The target was the bacterial ribonuclease VapC: MILIDTSVWISLYRKDKAEIGQKMWALTAANEAALCGQVWVEFVGGFRKKDQRKEYEKLLKAYPFLDTSREAYEKAAEFLANHPRLGAGDAIIAATAVTQKVPLLTLDHDFKVLEKEGLEIISSAP

The starting design was a 93-residue minibinder: DEDEDEDEEDEEEKLDKLIKQVERLIMLSMMENDGDIEKIAKEIMKFLENNLSKENLEKFAERFVKLLEKHLGDDYKEVRDKLIKRIEKLAKN

Backbone model:
Amino acid sequence: MILIDTSVWISLYRKDKAEIGQKMWALTAANEAALCGQVWVEFVGGFRKKDQRKEYEKLLKAYPFLDTSREAYEKAAEFLANHPRLGAGDAIIAATAVTQKVPLLTLDHDFKVLEKEGLEIISSAP
Amino acid sequence: DEDEDEDEEDEEEKLDKLIKQVERLIMLSMMENDGDIEKIAKEIMKFLENNLSKENLEKFAERFVKLLEKHLGDDYKEVRDKLIKRIEKLAKN
């Protein structure tokens, strides 16, 4: 299982990176792509039209879902305390990946600082 | 002989898993191809041929058709019907 960050879902929506499309096809075919609640809120919440939100919720419901535990929220708070420029959403996503013991696929370089905290970031390249 | 019966159950589980993968891939393909039914159907058939040989698609065609009808509701009717036609054509050959 690999946690798919919001930036990847946005890239799929915009169709701006062919390599991300190919990676997500392979991960989806292998049933290795997962999401969490914070990713859901960030991606779906970016659409102002209700019909678009319903459409993209159908897509996300097809993927495995990783819960964010109380332990993950405690870890996210530690990430924010140690890295004050990190966004709260990024901290929650990273803490979900760390506590679920899965790598993160992301296009957001802000996560790099958390590799020292146990976050495994996978490459988008083959 | 009992290994043969276990192999049939394993194949049925693999078919169910494959249909769930097809459901996910159809949804992803619809987003990427802006709902182009022909492109979606071609991508999904290519995936099926790469993951099951043409012989296995022929062997399990009725099972795949039933599973497609069960799992792909009216929202995906056009893609479902296109896939069924392609699978049935392979089964006749």
């Amino acid at each position: 299982m690999i946690l798919i960050d919001t930036s990847v879902w946005i890239s799929l929506y915009r169709k701006d990176k062919a390599e991300i499309g190919q990676k997500m096809w392979a991960l989806t075919a292998a049933n290795e792509a997962a999401l969490c609640g914070q990713v859901w809120v960030e991606f779906v919440g970016g659409f102002r039209k209700k019909d678009q939100r319903k459409e993209y919720e159908k897509l996300l419901k097809a993927y495995p879902f990783l819960d964010t535990s109380r332990e993950a929220y405690e870890k996210a708070a530690e990430f924010l305390a140690n890295h004050p420029r990190l966004g709260a959403g990024d901290a929650i996503i990273a803490a979900t990946a760390v506590t679920q013991k899965v790598p993160l696929l992301t296009l957001d370089h802000d996560f790099k600082v958390l590799e020292k905290e146990g976050l495994e970031i996978i490459s988008s390249a083959p | 002989d009992e290994d043969e019966d276990e192999d049939e159950e394993d194949e049925e589980e693999k078919l169910d898993k494959l249909i769930k993968q097809v459901e996910r891939l159809i949804m992803l393909s619809m987003m990427e191809n802006d709902g182009d039914i022909e492109k979606i159907a071609k991508e999904i058939m290519k995936f099926l041929e790469n993951n099951l040989s043409k012989e296995n698609l022929e062997k399990f065609a009725e099972r795949f058709v039933k599973l497609l009808e069960k799992h792909l509701g009216d929202d995906y009717k056009e893609v479902r019907d296109k896939l069924i036609k392609r699978i049935e054509k392979l089964a006749k050959n």

The site lay mainly on the target's helices, which supplied Leu12, Tyr13, Gly21, Met24, Trp25, Thr28, Ala29, Glu55, Tyr56, Lys58, Leu59 and Ala62. Its loops added Lys15, Asn31, Tyr63 and Pro64. The binder met this surface chiefly through its first helix, using Gln21, Arg24, Leu25, Met27, Leu28 and Met31. Its second helix contributed Glu43 and Phe47, and its loop residues Asp34 and Asp75 formed salt bridges.

All structures and binding effects described here were computed, not measured. Each round was compared with the working design, the best one up to that point.

## Round 1: position 33

The mutation p.Asn33Phe, in the binder's first helix, was predicted to be neutral. Neither side chain kept a steady hold on the target. Binder Met31 picked up contacts with target Tyr13 and Lys15, but the starting design stayed in place.

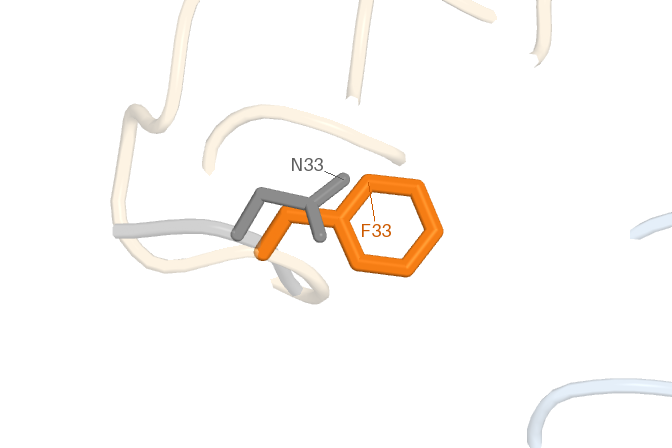
The p.Asn33Phe mutation, with no target residue near enough to draw; close-ups show old side chains gray, new ones orange and target residues blue. Here and below, any dashes link polar atoms that lie close in one sampled model; the text goes by what most predictions agree on, which may be fewer bonds.

## Round 2: position 25

With p.Leu25Gln, the binder was far less likely to bind, by the model. The leucine had rested against target Trp25, Thr28 and Ala29, and the variant could not be placed reliably. A polar amide was probably a poor partner for this largely nonpolar patch, and we kept leucine.

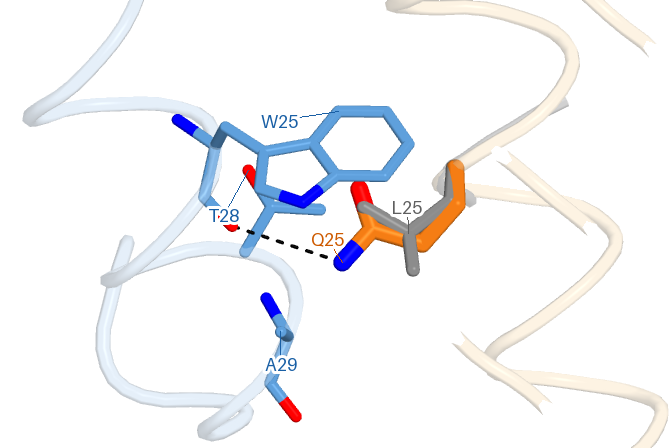
The p.Leu25Gln mutation beside target Trp25, Thr28 and Ala29.

## Round 3: positions 24 and 31

Together, p.Arg24Trp and p.Met31Tyr brought a large predicted loss and were dropped. The arginine had hydrogen-bonded to target Asn31 and the backbone of Ala62, while the methionine lay against target Leu12, Tyr56 and Leu59. No dependable binding arrangement emerged. Either rigid ring might have crowded the interface.

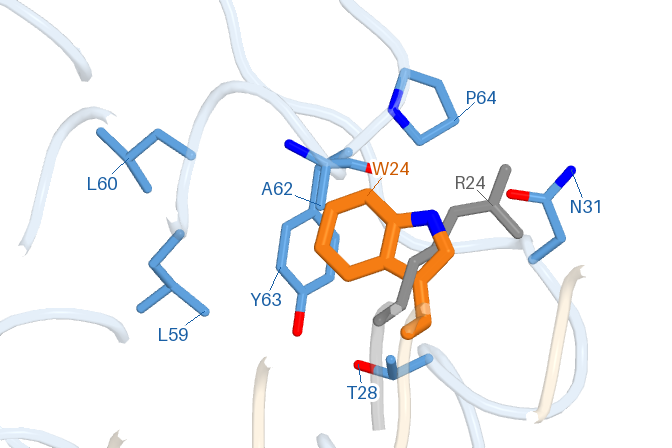
The p.Arg24Trp mutation, laid onto the earlier pose, near target Asn31, Ala62 and Tyr63.

## Round 4: positions 24 and 34

The pair p.Arg24Gln and p.Asp34Gln was predicted to make little difference and was not adopted. Binder Gln24 lost the hydrogen bond to target Asn31, but kept the one to the Ala62 backbone and touched Thr28. Binder Gln34 still met target Lys15, without the salt bridge. Neither charge seemed essential here.

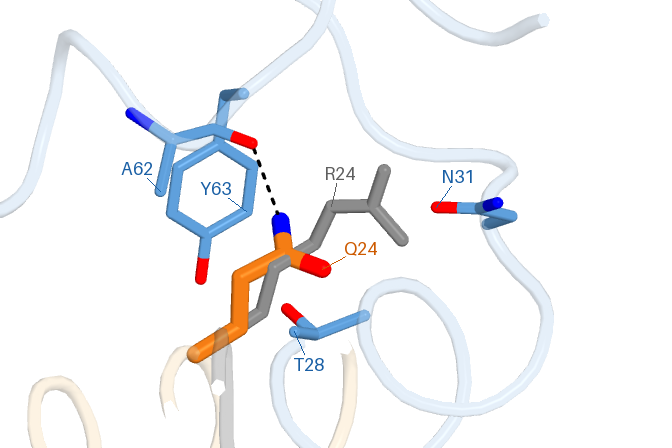
The p.Arg24Gln mutation near target Thr28, Asn31 and Ala62.

## Round 5: position 31

For p.Met31Leu, the predicted effect was negligible, so methionine stayed. Leucine retained target Leu12 and gave up Tyr56 and Leu59, while its backbone hydrogen-bonded to Lys15. The site apparently did not require methionine's full reach.

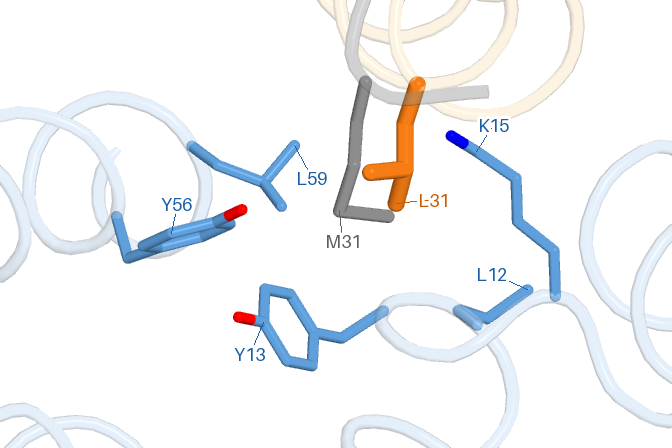
The p.Met31Leu mutation among target Leu12, Lys15, Tyr56 and Leu59.

## Round 6: positions 25 and 32

Combining p.Leu25Thr with p.Glu32Gln was predicted to destabilize the complex severely. The discarded variant had no trustworthy pose. Binder Glu32 had only grazed the target, so suspicion fell on the smaller, more polar threonine facing target Trp25. That reading agreed with round 2, although this pair could not prove it.

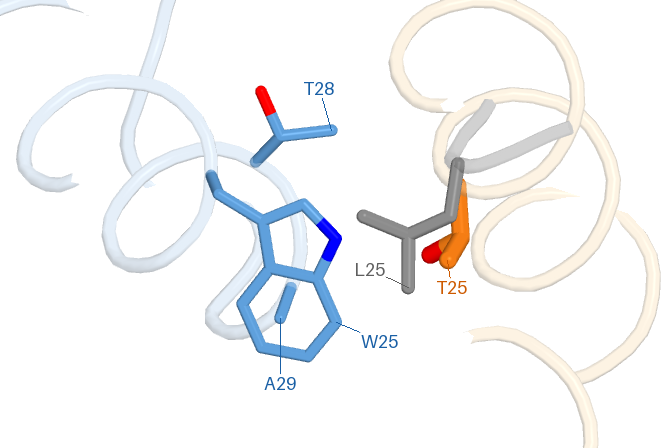
The p.Leu25Thr mutation beside target Trp25, Thr28 and Ala29.

## Round 7: position 32

The mutation p.Glu32Val was predicted to stabilize the complex. Glutamate had merely brushed target Leu12, Lys15 and Gly21, whereas valine settled against Leu12. A nonpolar side chain plausibly suited this edge better than a charge without a firm partner. Nearby, binder Met31 gained target Tyr13, although binder Leu28 lost Trp25. This variant became the working design.

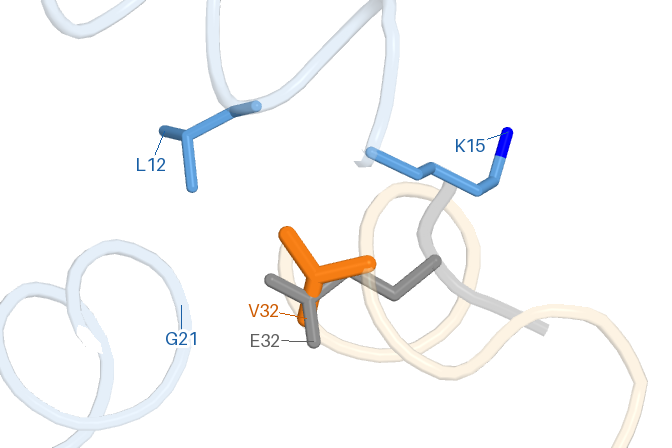
The p.Glu32Val mutation near target Leu12, Lys15 and Gly21.

## Round 8: position 33

On this new background, p.Asn33Phe gave no clear predicted gain or loss and was set aside. The ring now reached target Trp25, as did binder Leu28, but binder Val32 lost target Leu12. These changes may have offset each other.

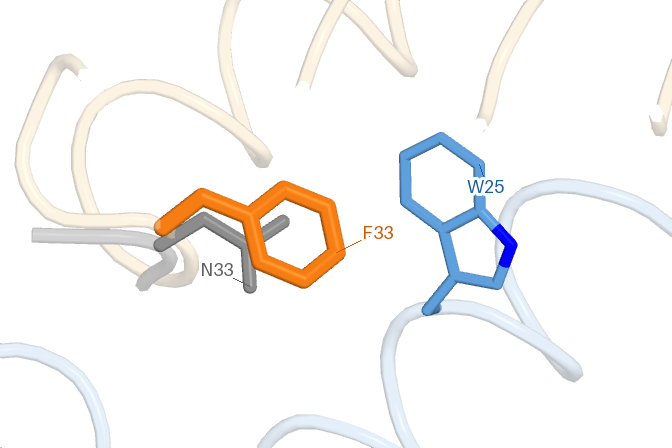
The p.Asn33Phe mutation beside target Trp25.

## Round 9: positions 21, 28, 31 and 47

The predicted effect of p.Gln21Phe, p.Leu28Ser, p.Met31Gln and p.Phe47Met was strongly negative, and none was kept. Binder Gln21 and Phe47 had both met target Ala29. Binder Leu28 had covered target Met24 and Thr28, and binder Met31 the patch around Leu12. The docking became uncertain, perhaps because central nonpolar residues had turned polar, though no single mutation could be blamed.

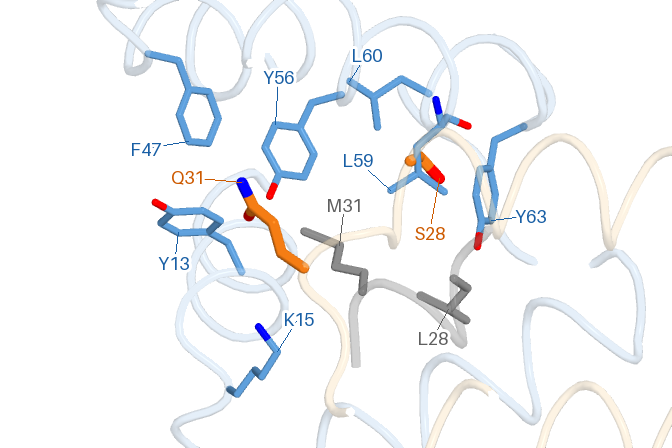
The p.Met31Gln and p.Leu28Ser mutations, laid onto the earlier pose, near target Tyr13, Tyr56 and Leu59.

## Round 10: positions 33 and 68

Pairing p.Asn33Phe with p.Leu68Ala produced a predicted gain, and both entered the working design. Binder Phe33 lay against target Trp25, and binder Val32 shifted from target Leu12 to Gly21. Position 68, in the binder's third helix, had no steady target contact before or after. Since phenylalanine alone had been neutral, the gain seemed to need the alanine, for reasons the contacts did not reveal.

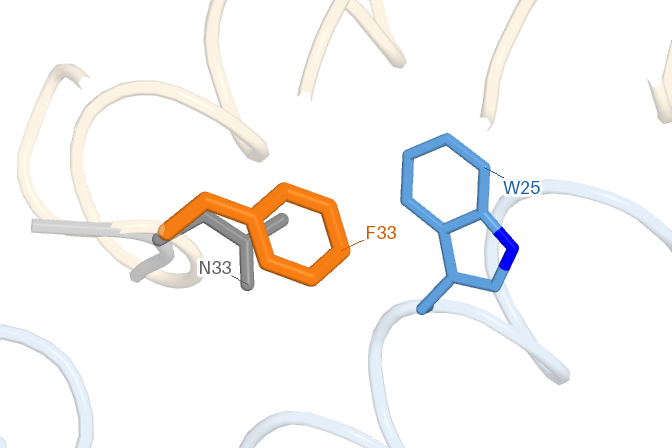
The p.Asn33Phe mutation next to target Trp25.

## Round 11: positions 29, 31, 32 and 47

The set p.Ser29Gly, p.Met31Arg, p.Val32Leu and p.Phe47Leu was predicted to be neutral and was not retained. Binder Arg31 lost target Leu12 and Tyr13, but kept Tyr56 and formed a salt bridge with Glu55. Binder Leu32 added target Trp25, Leu47 still met target Ala29, and Gly29 remained marginal. The new ion pair may have compensated for lost nonpolar contact.

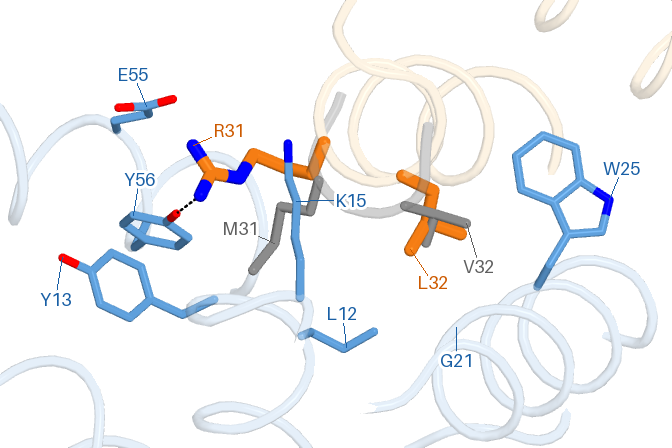
The p.Met31Arg and p.Val32Leu mutations near target Gly21, Trp25, Glu55 and Tyr56.

## Round 12: position 21

After p.Gln21Val, the binder was more likely to bind, by the model. Glutamine had hydrogen-bonded to the backbone of target Ala29. Valine instead nestled against Ala29 and Asn31, and binder Arg24 gained target Pro64. A compact nonpolar fit was apparently worth more than an exposed hydrogen bond, which competes with water. The valine was carried forward.

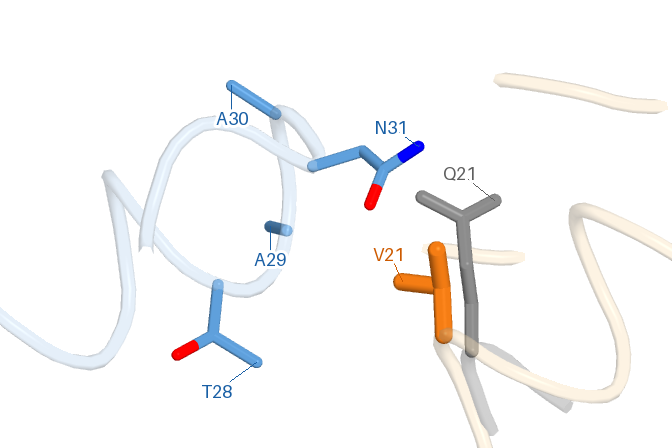
The p.Gln21Val mutation near target Ala29 and Asn31.

## Round 13: positions 28, 43, 44 and 76

Together, p.Leu28Asn, p.Glu43Asp, p.Ile44Ala and p.Tyr76Phe were predicted to be highly deleterious and were abandoned. Binder Leu28 had contacted target Met24, binder Glu43 and Ile44 had flanked target Trp25, and binder Tyr76 had skimmed target Glu55. No convincing complex was found. Shorter side chains around the tryptophan and a polar residue at 28 were both plausible causes.

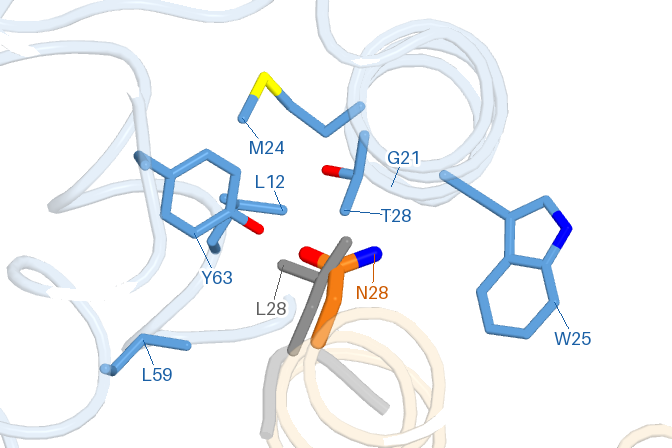
The p.Leu28Asn mutation near target Met24, Trp25 and Thr28.

## Round 14: positions 27, 31, 76 and 82

The predicted effect of p.Met27Leu, p.Met31Val, p.Tyr76Lys and p.Lys82Glu was positive, and all joined the working design. Binder Leu27 preserved the contacts with target Lys58 and Leu59. Binder Val31 kept target Leu12 and Tyr56 while releasing Tyr13 and Leu59. In a binder loop, Lys76 formed a salt bridge with target Glu55, as neighboring Asp75 lost its bridge to target Lys58. Position 82, in the fourth helix, made no lasting contact. The new charge pair or the less flexible nonpolar side chains could have helped, but their effects were not separated.

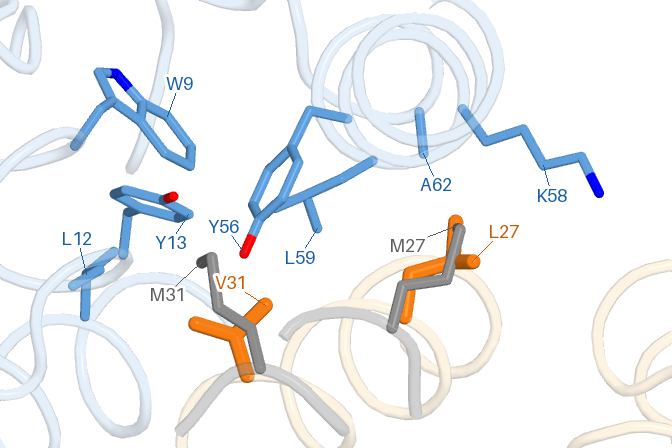
The p.Met31Val and p.Met27Leu mutations near target Leu12, Tyr56, Lys58 and Leu59.

## Round 15: positions 24 and 28

With p.Arg24Thr and p.Leu28Ser came a steep predicted loss, so the working design stood. The arginine had stretched along target Thr28, Ala62, Tyr63 and Pro64, and the leucine had covered target Met24, Trp25 and Thr28. The variant's placement was unreliable. Short hydroxyl-bearing side chains probably could not fill that space.

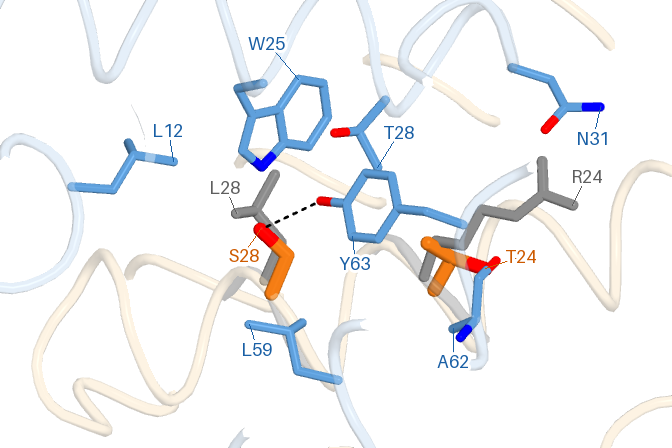
The p.Arg24Thr and p.Leu28Ser mutations near target Trp25, Thr28, Ala62 and Tyr63.

## Round 16: positions 23 and 33

The pair p.Glu23Ile and p.Phe33Leu was predicted to destabilize the complex and was left behind. Binder position 23 lost a faint contact with target Ala62, and Leu33 did not maintain the ring's contact with target Trp25. The missing aromatic contact was the likelier cause, though it was not isolated.

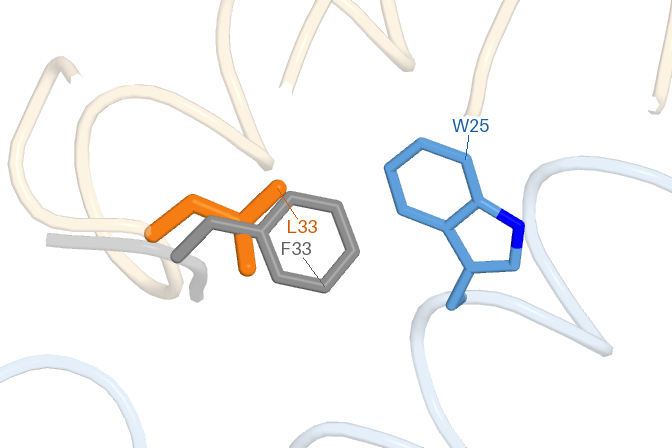
The p.Phe33Leu mutation beside target Trp25.

## Round 17: position 33

On its own, p.Phe33Ile left the binder much less likely to bind, by the model. Isoleucine only brushed target Lys15 and Trp25, while binder Leu28 lost target Thr28 and binder Val32 lost target Gly21. Phenylalanine stayed. Although adding it alone had been neutral earlier, this design seemed to depend on its reach, and isoleucine's branching may also have disturbed the end of the helix.

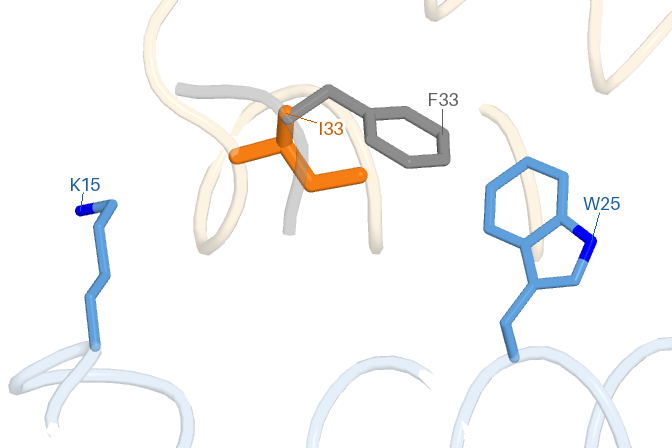
The p.Phe33Ile mutation near target Lys15 and Trp25.

## Round 18: positions 21, 24, 25 and 28

The combination p.Val21Pro, p.Arg24Gln, p.Leu25Glu and p.Leu28Phe was predicted to be severely deleterious and was rejected. These positions had formed the binder's face toward target Trp25, Thr28, Ala29 and Ala62, and no credible pose remained. Proline could have distorted the helix, glutamate put a charge against a nonpolar patch, and phenylalanine added bulk.

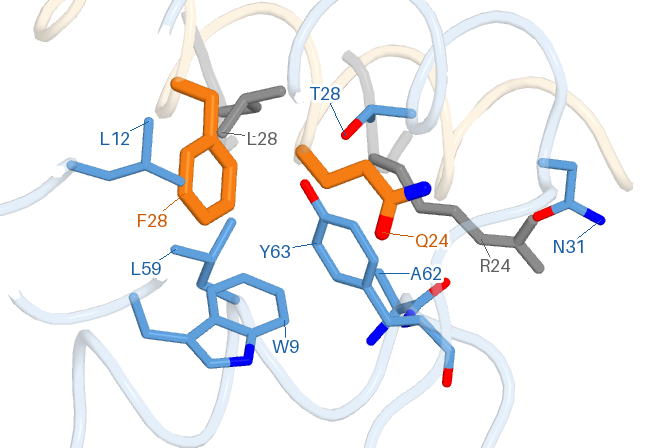
The p.Arg24Gln and p.Leu28Phe mutations near target Leu12, Thr28, Ala62 and Tyr63.

## Round 19: positions 24 and 28

By themselves, p.Arg24Gln and p.Leu28Phe also gave a large predicted loss and were not kept. Binder Gln24 held only target Ala62. Binder Phe28 retained target Met24 and Trp25, but traded Thr28 for Leu12. Binder Ser29, Val31 and Val32 all lost contacts, and binder Lys76 came close to the like-charged target Lys58. Because glutamine had been tolerated in round 4, the bulky ring may have displaced the helix, though that earlier background differed.

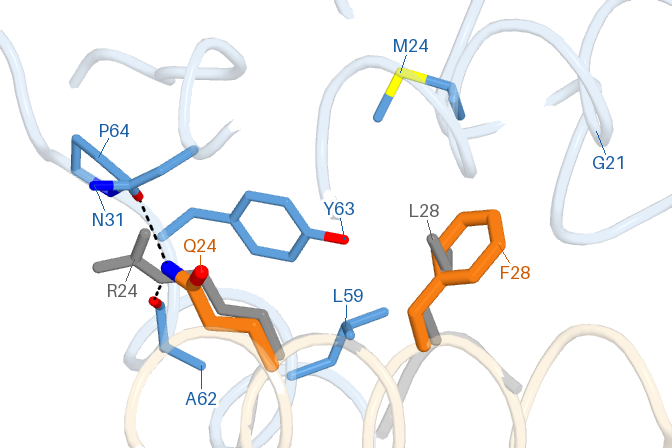
The p.Arg24Gln and p.Leu28Phe mutations near target Met24, Asn31, Ala62 and Pro64.

## What the target favored

The best design overall came from round 14: DEDEDEDEEDEEEKLDKLIKVVERLILLSMVVFDGDIEKIAKEIMKFLENNLSKENLEKFAERFVKLAEKHLGDDKKEVRDELIKRIEKLAKN

It carried p.Gln21Val, p.Met27Leu, p.Met31Val, p.Glu32Val, p.Asn33Phe, p.Leu68Ala, p.Tyr76Lys and p.Lys82Glu. By the model, it was far more likely to bind than the starting design, and its interface was predicted with confidence.

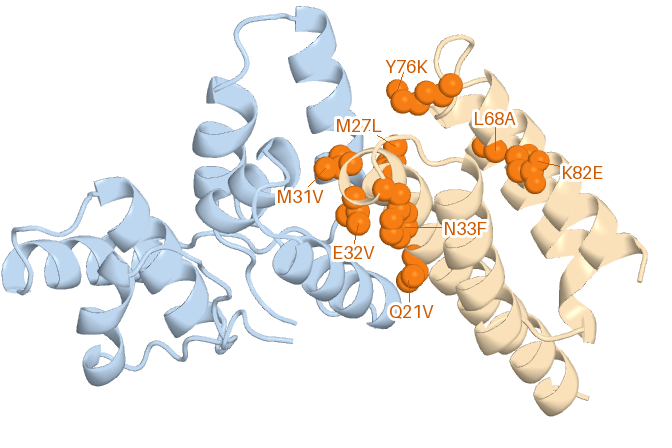
The final complex, with the target pale blue, the binder pale orange and side chains that differ from the start as orange spheres.

The predictions favored a nonpolar helical face against target Met24, Trp25, Thr28 and Ala29. Leucines at binder positions 25 and 28 formed its center, with compact valines at 21 and 32 on either side. In the later designs, position 33 preferred phenylalanine against target Trp25, which binder Ser29, Glu43 and Ile44 also surrounded.

Beside this core, binder Leu27 and Val31 covered target Leu59, Leu12 and Tyr56, with position 31 accepting several kinds of side chain. Binder position 24 suited a long polar residue able to reach the target Ala62 backbone, and arginine was the one retained. At the rim, binder Asp34 and Lys76 complemented target Lys15 and Glu55, although neither bridge was shown to be essential.

The predictions argued against polar residues at binder position 25, and against trading Phe33 for a branched aliphatic residue. They also favored leaving Leu28 alone: it was never mutated singly, but every variant that replaced it, whether with a polar residue or a larger ring, suffered a large predicted loss.